Side-chain recognition between a nanobody and a globin domain

The target was a globin domain-containing protein, of which the sequence shown may be a single domain.

Target sequence: MNDYTIQLVKESFDLVEPMAPQAAALFHEHLSQMHPTLQSLLEGHADVQGEKLLQAVGETIRQLWEPGTLEPVVHGLGQRHAGLFGLRDEDYDAVGGALLKTLEQGLGPAFDDETRAAWVDVYAAMTGALKQVAADHAAR

Starting nanobody sequence: QVQLQESGGGLVQAGGSLRLSCAASGSIPSKYVTTWYRQAPGKQREWVATMFSSGRKTYASSVEGRFTLSRDNAKNTVYLQMNSLKPEDTAVYYCNLNQAFQDYWGQGTQVTVSS

A model of the two together, with the target as the first chain:
């Protein structure tokens, strides 16, 4: 994952962050339509509620300035957001789909093909690291 | 509130040039995206070019190499330099200022390219 990919994600997230309540509401709506059981499960963990999830994403993105920093950042995310552990691959796909749909609707032309591809790459790296952290916790 | 005013449209012969301006006034957000759209009669509105808050610029394939974005931050104005104009470029050109989930639109400026 290169500096340009990180720049695109930071650029687009900077536009979304001041509108966090609107983004969170839309994310919740999309996830509820795509995977209503997962939405209910995630809401059981107060730390993954809409605006708090966007805040956690923002904290993660701000710490991504080099590719080698992703795993420590994601490990800290998993520690602060225990509800992220134990999700199946399908669950991560649904959350990612809801996130991308939210960004697409909120950003319009600012969510161009390159920006979308950058979010897909960052999300895949984040979920890969989360799955590794979850595997390590299960082995203990 | 943000007010957008486009200017610089007009009649020009094919191969000619025009420079459109999009001047923003009012309560301008600290981070925003400026986008040019155009709409020809009987057609859907078409994306033309986007100026990101970072200064990154993107263009529709139909105008790339002919149209150039620039910005004057002191005047809160984005420019679209249109060179090598074709009759197919005839449209009303609209400026859009976007801060995620919130759009502001200008009234549009007519560009007519004669053959």
């Amino acid at each position: 994952m290169n500096d340009y990919t990180i720049q695109l994600v930071k650029e687009s997230f900077d536009l979304v962050e001041p509108m966090a309540p609107q983004a969170a509401a839309l994310f919740h709506e999309h996830l509820s339509q795509m995977h209503p059981t997962l939405q209910s499960l995630l809401e059981g963990h107060a730390d993954v509620q809409g605006e708090k999830l966007l805040q956690a994403v923002g904290e993660t993105i701000r710490q991504l300035w080099e590719p080698g920093t992703l795993e420590p950042v994601v490990h800290g995310l998993g520690q602060r957001h225990a509800g992220l552990f134990g999700l199946r691959d399908e669950d991560y796909d649904a959350v990612g789909g809801a996130l991308l749909k939210t960004l697409e609707q909120g950003l319009g032309p600012a969510f161009d093909d390159e920006t979308r591809a950058a979010w897909v790459d960052v999300y895949a790296a984040m979920t890969g690291a989360l799955k590794q952290v979850a595997a390590d916790h299960a082995a203990r | 509130q943000v007010q957008l005013q486009e200017s610089g449209g007009g009649l020009v012969q094919a191969g000619g040039s025009l420079r459109l301006s999009c001047a923003a006034s009012g309560s301008i957000p600290s981070k925003y995206v400026t986008t040019w759209y155009r709409q020809a009669p009987g057609k859907q509105r078409e994306w033309v070019a986007t100026m990101f808050s970072s200064g990154r610029k993107t263009y529709a394939s139909s105008v790339e190499g002919r149209f150039t974005l620039s910005r004057d931050n002191a005047k809160n104005t984005v420019y679209l330099q249109m060179n090598s104009l074709k009759p197919e470029d005839t449209a009303v050109y609209y400026c859009n200022l976007n801060q995620a989930f919130q759009d502001y639109w200008g009234q549009g400026t007519q560009v007519t390219v004669s053959s």

The site combined an acidic patch (Glu11, Asp14, Asp112, Glu114), a largely nonpolar helical surface around Leu15, Met19 and Gly106, and a loop bearing Pro109 and Ala110. The nanobody began with all three of its complementarity-determining regions (CDRs) in contact with it. Residues are numbered sequentially along each chain, not by an antibody scheme.

All structures and binding effects described here were computed, not measured. Each variant was made from, and compared with, the best design at that point, called the baseline.

(1) The F101A variant was predicted to bind less strongly than the baseline. Phe101, in CDR3, had lain against target Met19, Gln22, Ala23, Leu26 and Gly106, with a hydrogen bond between its backbone and that of Gly106. The alanine variant could not be placed reliably on the target. A methyl group probably covered too little of this broad surface to replace the ring.

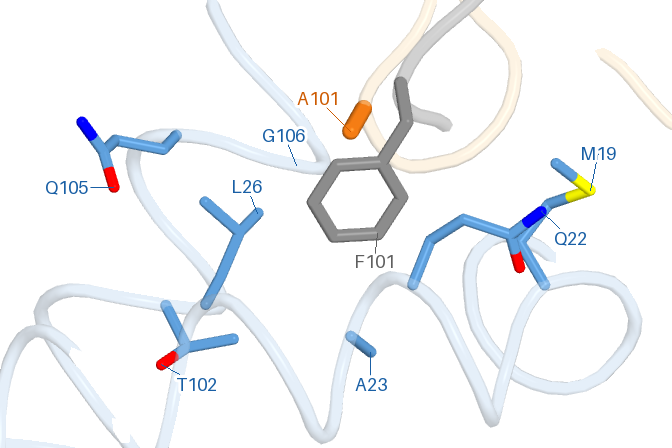
F101A, with the old side chain in gray, the new one in orange, and target residues including Met19, Gln22, Ala23, Leu26 and Gly106 in blue. In every panel, a dashed line is a polar contact in that particular model; the text goes by what most predictions agree on, which may be fewer bonds.

(2) S54A, set against the baseline, was equivalent in predicted binding and was not retained. Ser54, in CDR2, had both touched target Glu11 and formed a hydrogen bond to it, whereas alanine kept only the contact. The bond apparently added little, as is common when water can offer the same groups a similar interaction.

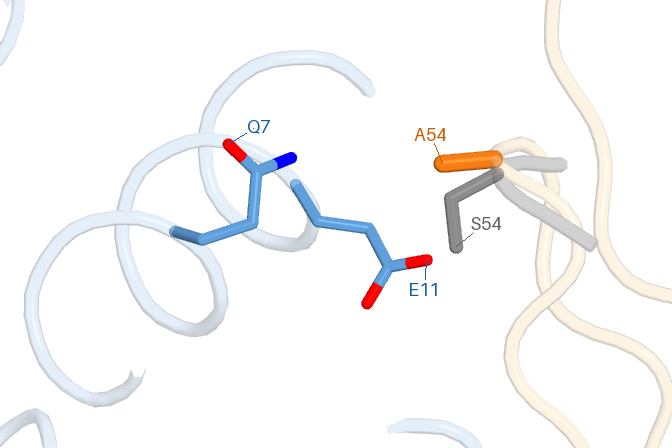
S54A beside target Gln7 and Glu11.

(3) The computed effect of T58Y on binding was a reduction. Thr58, in CDR2, had only grazed target Asp112, and with tyrosine no dependable bound arrangement emerged. A large aromatic group may have been hard to accommodate at the edge of the acidic patch.

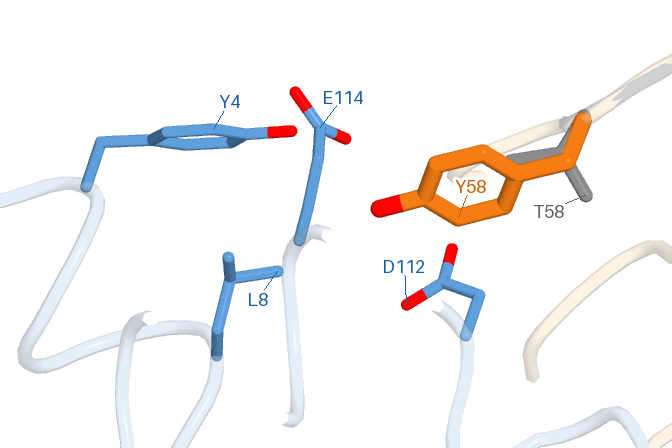
T58Y, laid onto the earlier design's pose, with target Tyr4, Leu8, Asp112 and Glu114.

(4) The K31W variant showed poorer predicted binding. Lys31, in CDR1, had formed a salt bridge with target Asp14, which a neutral indole cannot do. The variant's position on the target was uncertain, so the effect of added bulk could not be separated from that of lost charge.

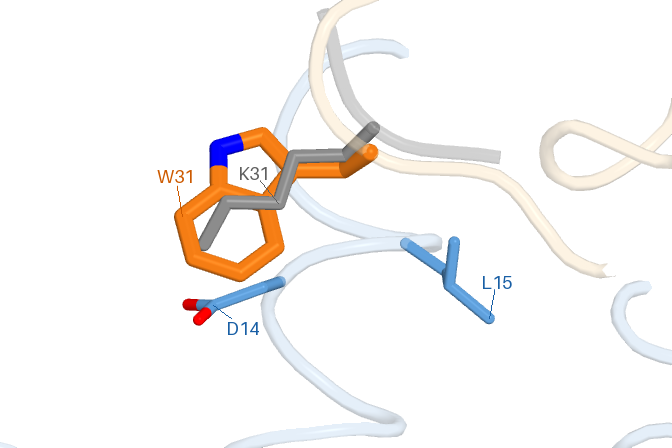
K31W near target Asp14 and Leu15.

(5) For Q99E, modelling indicated impaired binding. Gln99, in CDR3, had made only glancing contact with target Pro18 and Met19, and the glutamate variant gave no trustworthy complex. Since the two side chains are nearly the same shape, the new negative charge was the likely cause, perhaps because the site was already acidic.

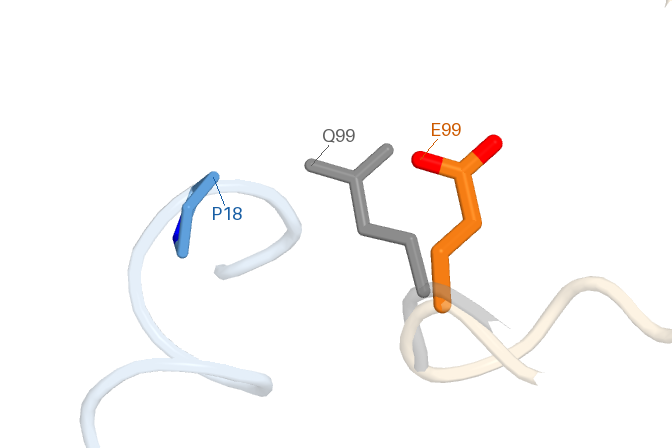
Q99E next to target Pro18.

(6) With S53N, the modelled association improved, and this variant became the baseline. Neither serine nor asparagine at this CDR2 position held a persistent contact with the target. The one gain lay elsewhere, as binder Lys31 now rested against target Asp14 in addition to forming its salt bridge. An indirect effect on the loops was possible, but the contacts did not establish a cause.

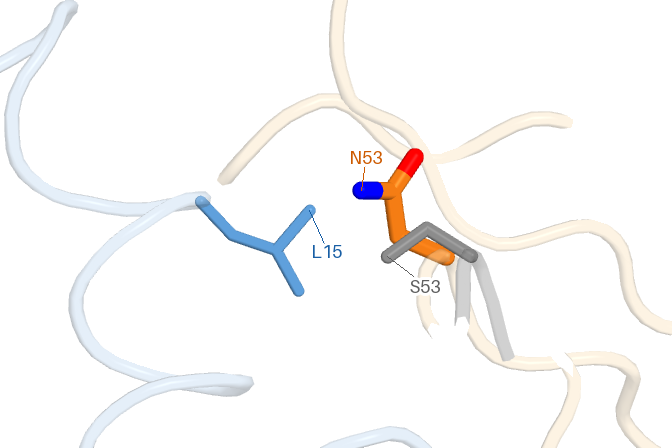
S53N with target Leu15.

(7) The F101L variant was expected to bind less strongly than the new baseline. There the binder's Phe101 reached target Thr102 as well as its earlier partners, while the leucine variant had no well-defined binding mode. Together with the alanine result, this suggested that nonpolar character was not enough and that the broad, flat ring mattered.

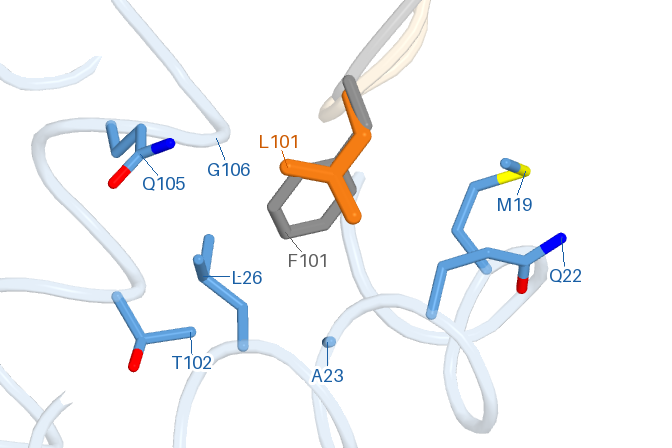
F101L among target Met19, Gln22, Ala23, Leu26, Thr102, Gln105 and Gly106.

(8) Y32T, compared with the baseline, was weaker in predicted binding. Tyr32, in CDR1, had merely brushed target Leu15, and the threonine variant could not be positioned with confidence. So marginal a contact did not explain the loss, although the ring may have helped to support its own loop.

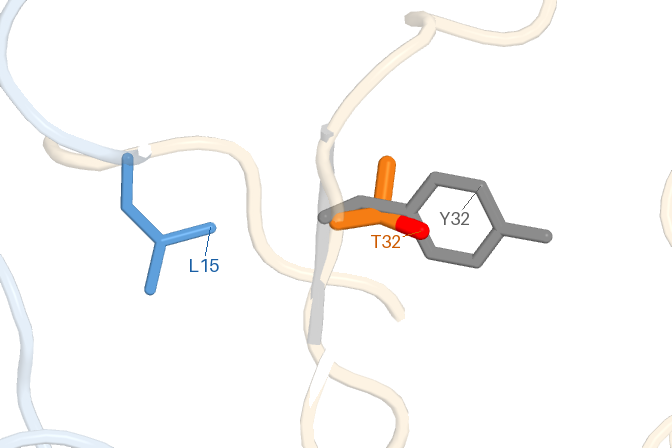
Y32T beside target Leu15.

(9) The predicted effect of A100V on binding was a large reduction. Ala100, in CDR3, had nestled against target Leu15 and Val16, and no reliable complex was obtained with valine. Although valine suits nonpolar neighbours chemically, it branches right next to the backbone, where there may have been room for little more than a methyl group.

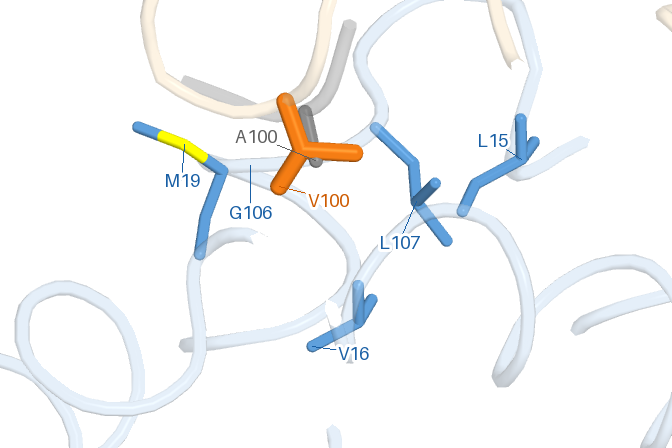
A100V among target Leu15, Val16, Met19, Gly106 and Leu107.

(10) The A100Y variant showed poorer computed binding. Tyrosine lost target Leu15, kept Val16, reached Met19, Ala23, Gly106 and Leu107, and formed a hydrogen bond to the backbone of Thr102. Meanwhile the binder's Phe101 lost target Met19, Gln22 and Ala23 and picked up Gln105. The two rings appeared to compete for one surface, so that the tyrosine's new contacts came at its neighbour's expense.

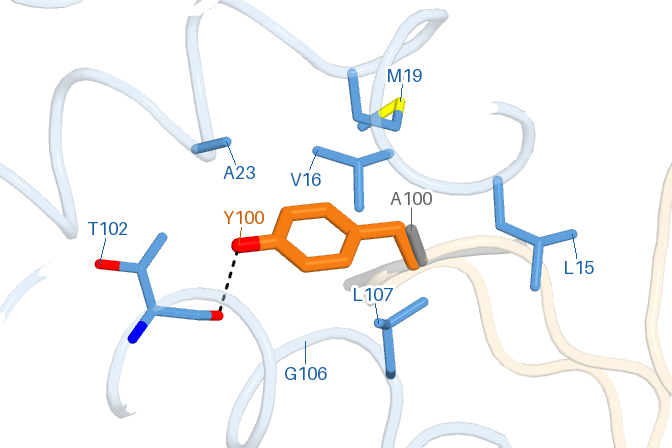
A100Y with target Leu15, Val16, Met19, Ala23, Thr102, Gly106 and Leu107.

(11) For R56E, the calculations gave severely impaired binding. Arg56, in CDR2, had formed salt bridges with target Glu11, Asp112 and Glu114, a hydrogen bond with Thr115 and a contact with Leu8. The variant had no credible placement. Reversing the charge presumably turned attraction to this cluster of carboxylates into repulsion.

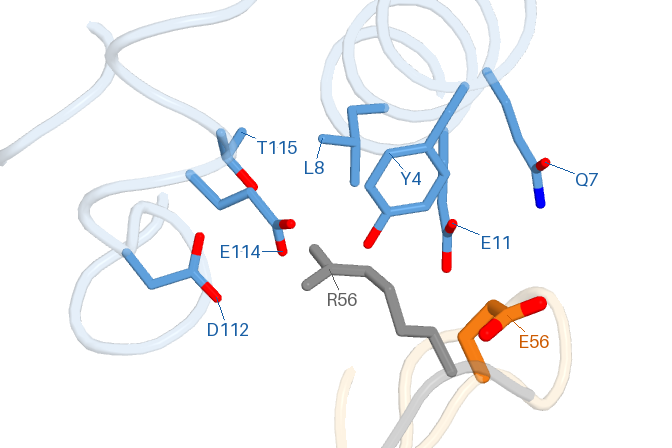
R56E with target residues including Leu8, Glu11, Asp112, Glu114 and Thr115.

(12) With T58Y, this time on the baseline carrying S53N, the predicted association deteriorated sharply. Binder Thr58 had again only skimmed target Asp112, and tyrosine again left the bound geometry unresolved. The repeated loss suggested that a lightly engaged position need not have room for a larger residue.

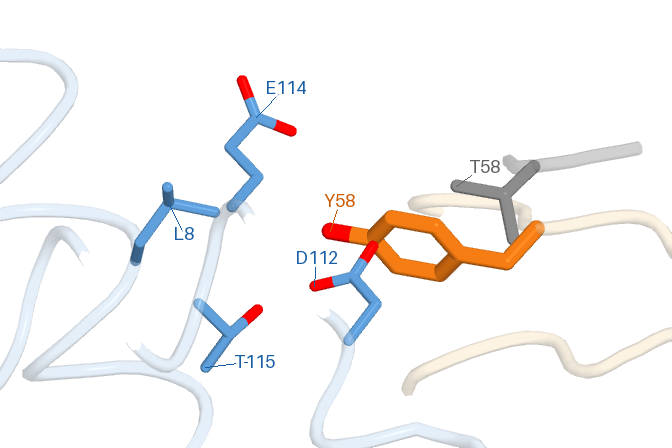
T58Y near target Leu8, Asp112, Glu114 and Thr115.

(13) The K31P variant was predicted to bind more strongly, and K31P+S53N became the baseline. Proline gave up the salt bridge and contact with target Asp14 and lay against Leu15 instead. Binder Asn53 now also met Leu15 and formed a hydrogen bond to the backbone of target Glu11, while binder Ala100 lost target Val16. The compact, rigid proline may have settled CDR1 and its neighbours around Leu15. Since the salt bridge proved dispensable, the earlier loss with tryptophan more likely reflected size or shape.

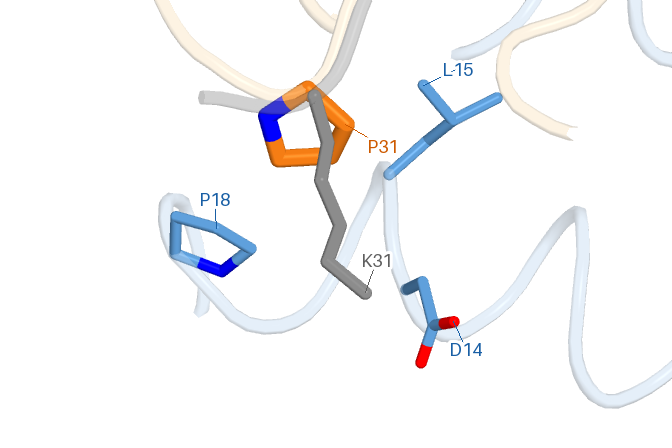
K31P beside target Asp14, Leu15 and Pro18.

(14) S54K, set against this baseline, was equivalent in computed binding and was not carried forward. Lysine exchanged the serine's interactions with target Glu11 for a salt bridge with Asp14, and binder Asn53 lost its hydrogen bond to the Glu11 backbone. Gains and losses may have cancelled, or, as alanine had suggested, this position simply contributed little.

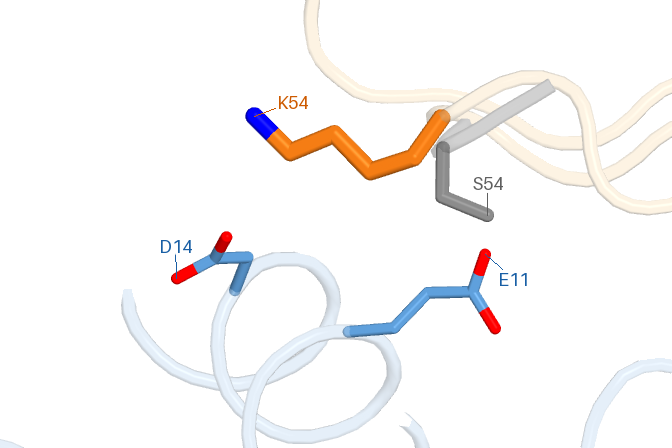
S54K with target Glu11 and Asp14.

(15) The modelled effect of F52L on binding was a large reduction. Phe52, in CDR2, had rested against target Glu11 and Ala110, and the leucine variant found no convincing fit. A branched aliphatic side chain was probably a poor match for a space that had held a flat ring.

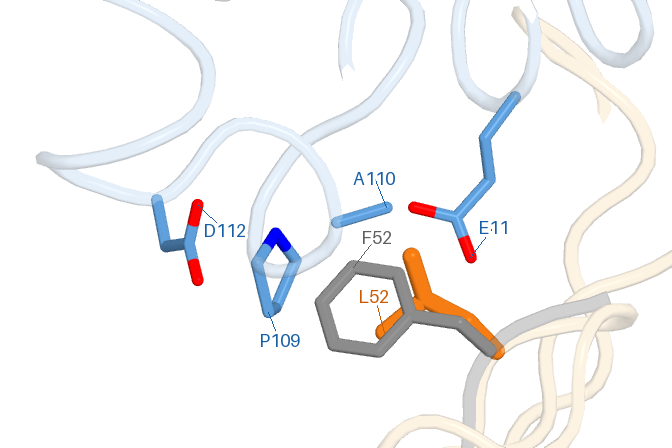
F52L among target Glu11, Pro109, Ala110 and Asp112.

(16) The F101T variant showed much poorer predicted binding. The ring had spanned the target surface from Met19 and Leu26 to Thr102 and Gly106, and without it the complex was once more ill defined. Small, polar threonine presumably supplied neither the reach nor the nonpolar area needed there.

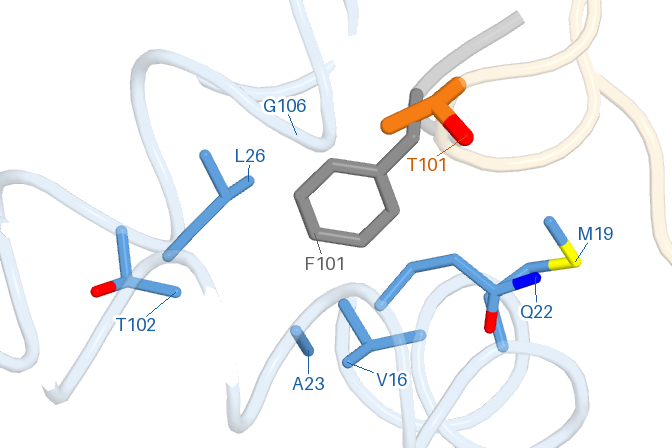
F101T with target Val16, Met19, Gln22, Ala23, Leu26, Thr102 and Gly106.

(17) For F52H, modelling indicated greatly improved binding, and the substitution joined the baseline. Histidine touched the same target residues as phenylalanine, Glu11 and Ala110, so the contacts alone did not account for the gain. A plausible reading is that the imidazole preserved the flat shape that leucine lacked while offering a more polar partner to the nearby carboxylates.

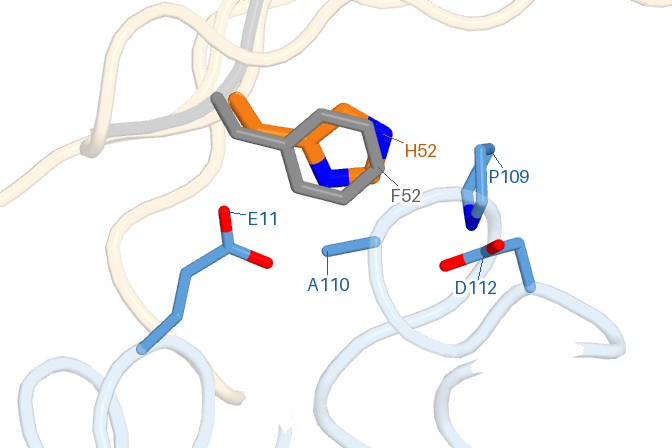
F52H among target Glu11, Pro109, Ala110 and Asp112.

(18) With T50W, the computed association deteriorated greatly. Thr50, in CDR2, had scarcely reached target Pro109, whereas tryptophan lay against Pro109 and Ala110 and formed a hydrogen bond to the Pro109 backbone. Binder Ala100 also regained target Val16. However, binder Thr35 lost Pro109, binder His52 lost Ala110, and the hydrogen bond to the target's Glu11 backbone passed from Asn53 to His52. The indole seemed to win its contacts by displacing neighbours that had fitted better.

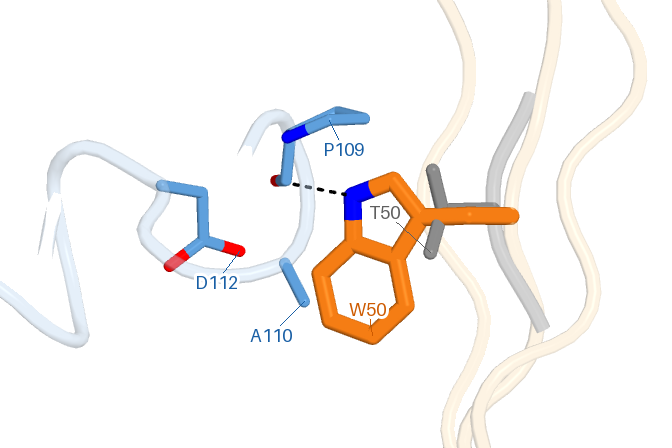
T50W beside target Pro109, Ala110 and Asp112.

The best design overall was K31P+F52H+S53N. It was predicted to bind far better than the starting nanobody, and its interface was modelled with confidence.

Final nanobody sequence: QVQLQESGGGLVQAGGSLRLSCAASGSIPSPYVTTWYRQAPGKQREWVATMHNSGRKTYASSVEGRFTLSRDNAKNTVYLQMNSLKPEDTAVYYCNLNQAFQDYWGQGTQVTVSS

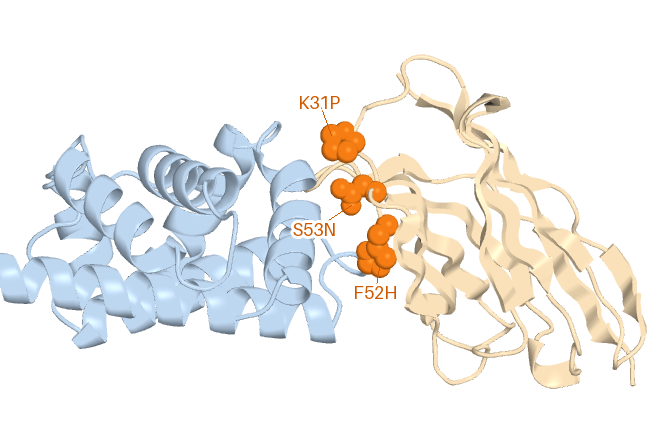
The whole final complex, with the target in pale blue, the binder in pale orange and the side chains of K31P+F52H+S53N as orange spheres.

For this target, the predictions favored a binder with two chemically different anchors: a positive side chain, Arg56, facing target Glu11, Asp112 and Glu114, and a broad aromatic one, Phe101, on the surface around target Met19, Leu26 and Gly106. Binder position 52 did best with a flat ring against target Glu11 and Ala110, histidine being strongly preferred to phenylalanine. Around target Leu15, the favored binder residues were compact: Pro31, Ala100 and Asn53, the last also bonding to the target backbone. Binder Val33, Thr35 and framework Trp47 completed the contact with the target's Pro109 and Ala110 loop but were never varied, while position 54 accepted serine, alanine or lysine.

The predictions disfavored negative charge at binder positions 56 and 99, loss of the ring at 32, 52 or 101, enlargement of Ala100, and bulky aromatics at 31, 50 or 58. Where a larger side chain gained contacts at the expense of its neighbours, predicted binding fell.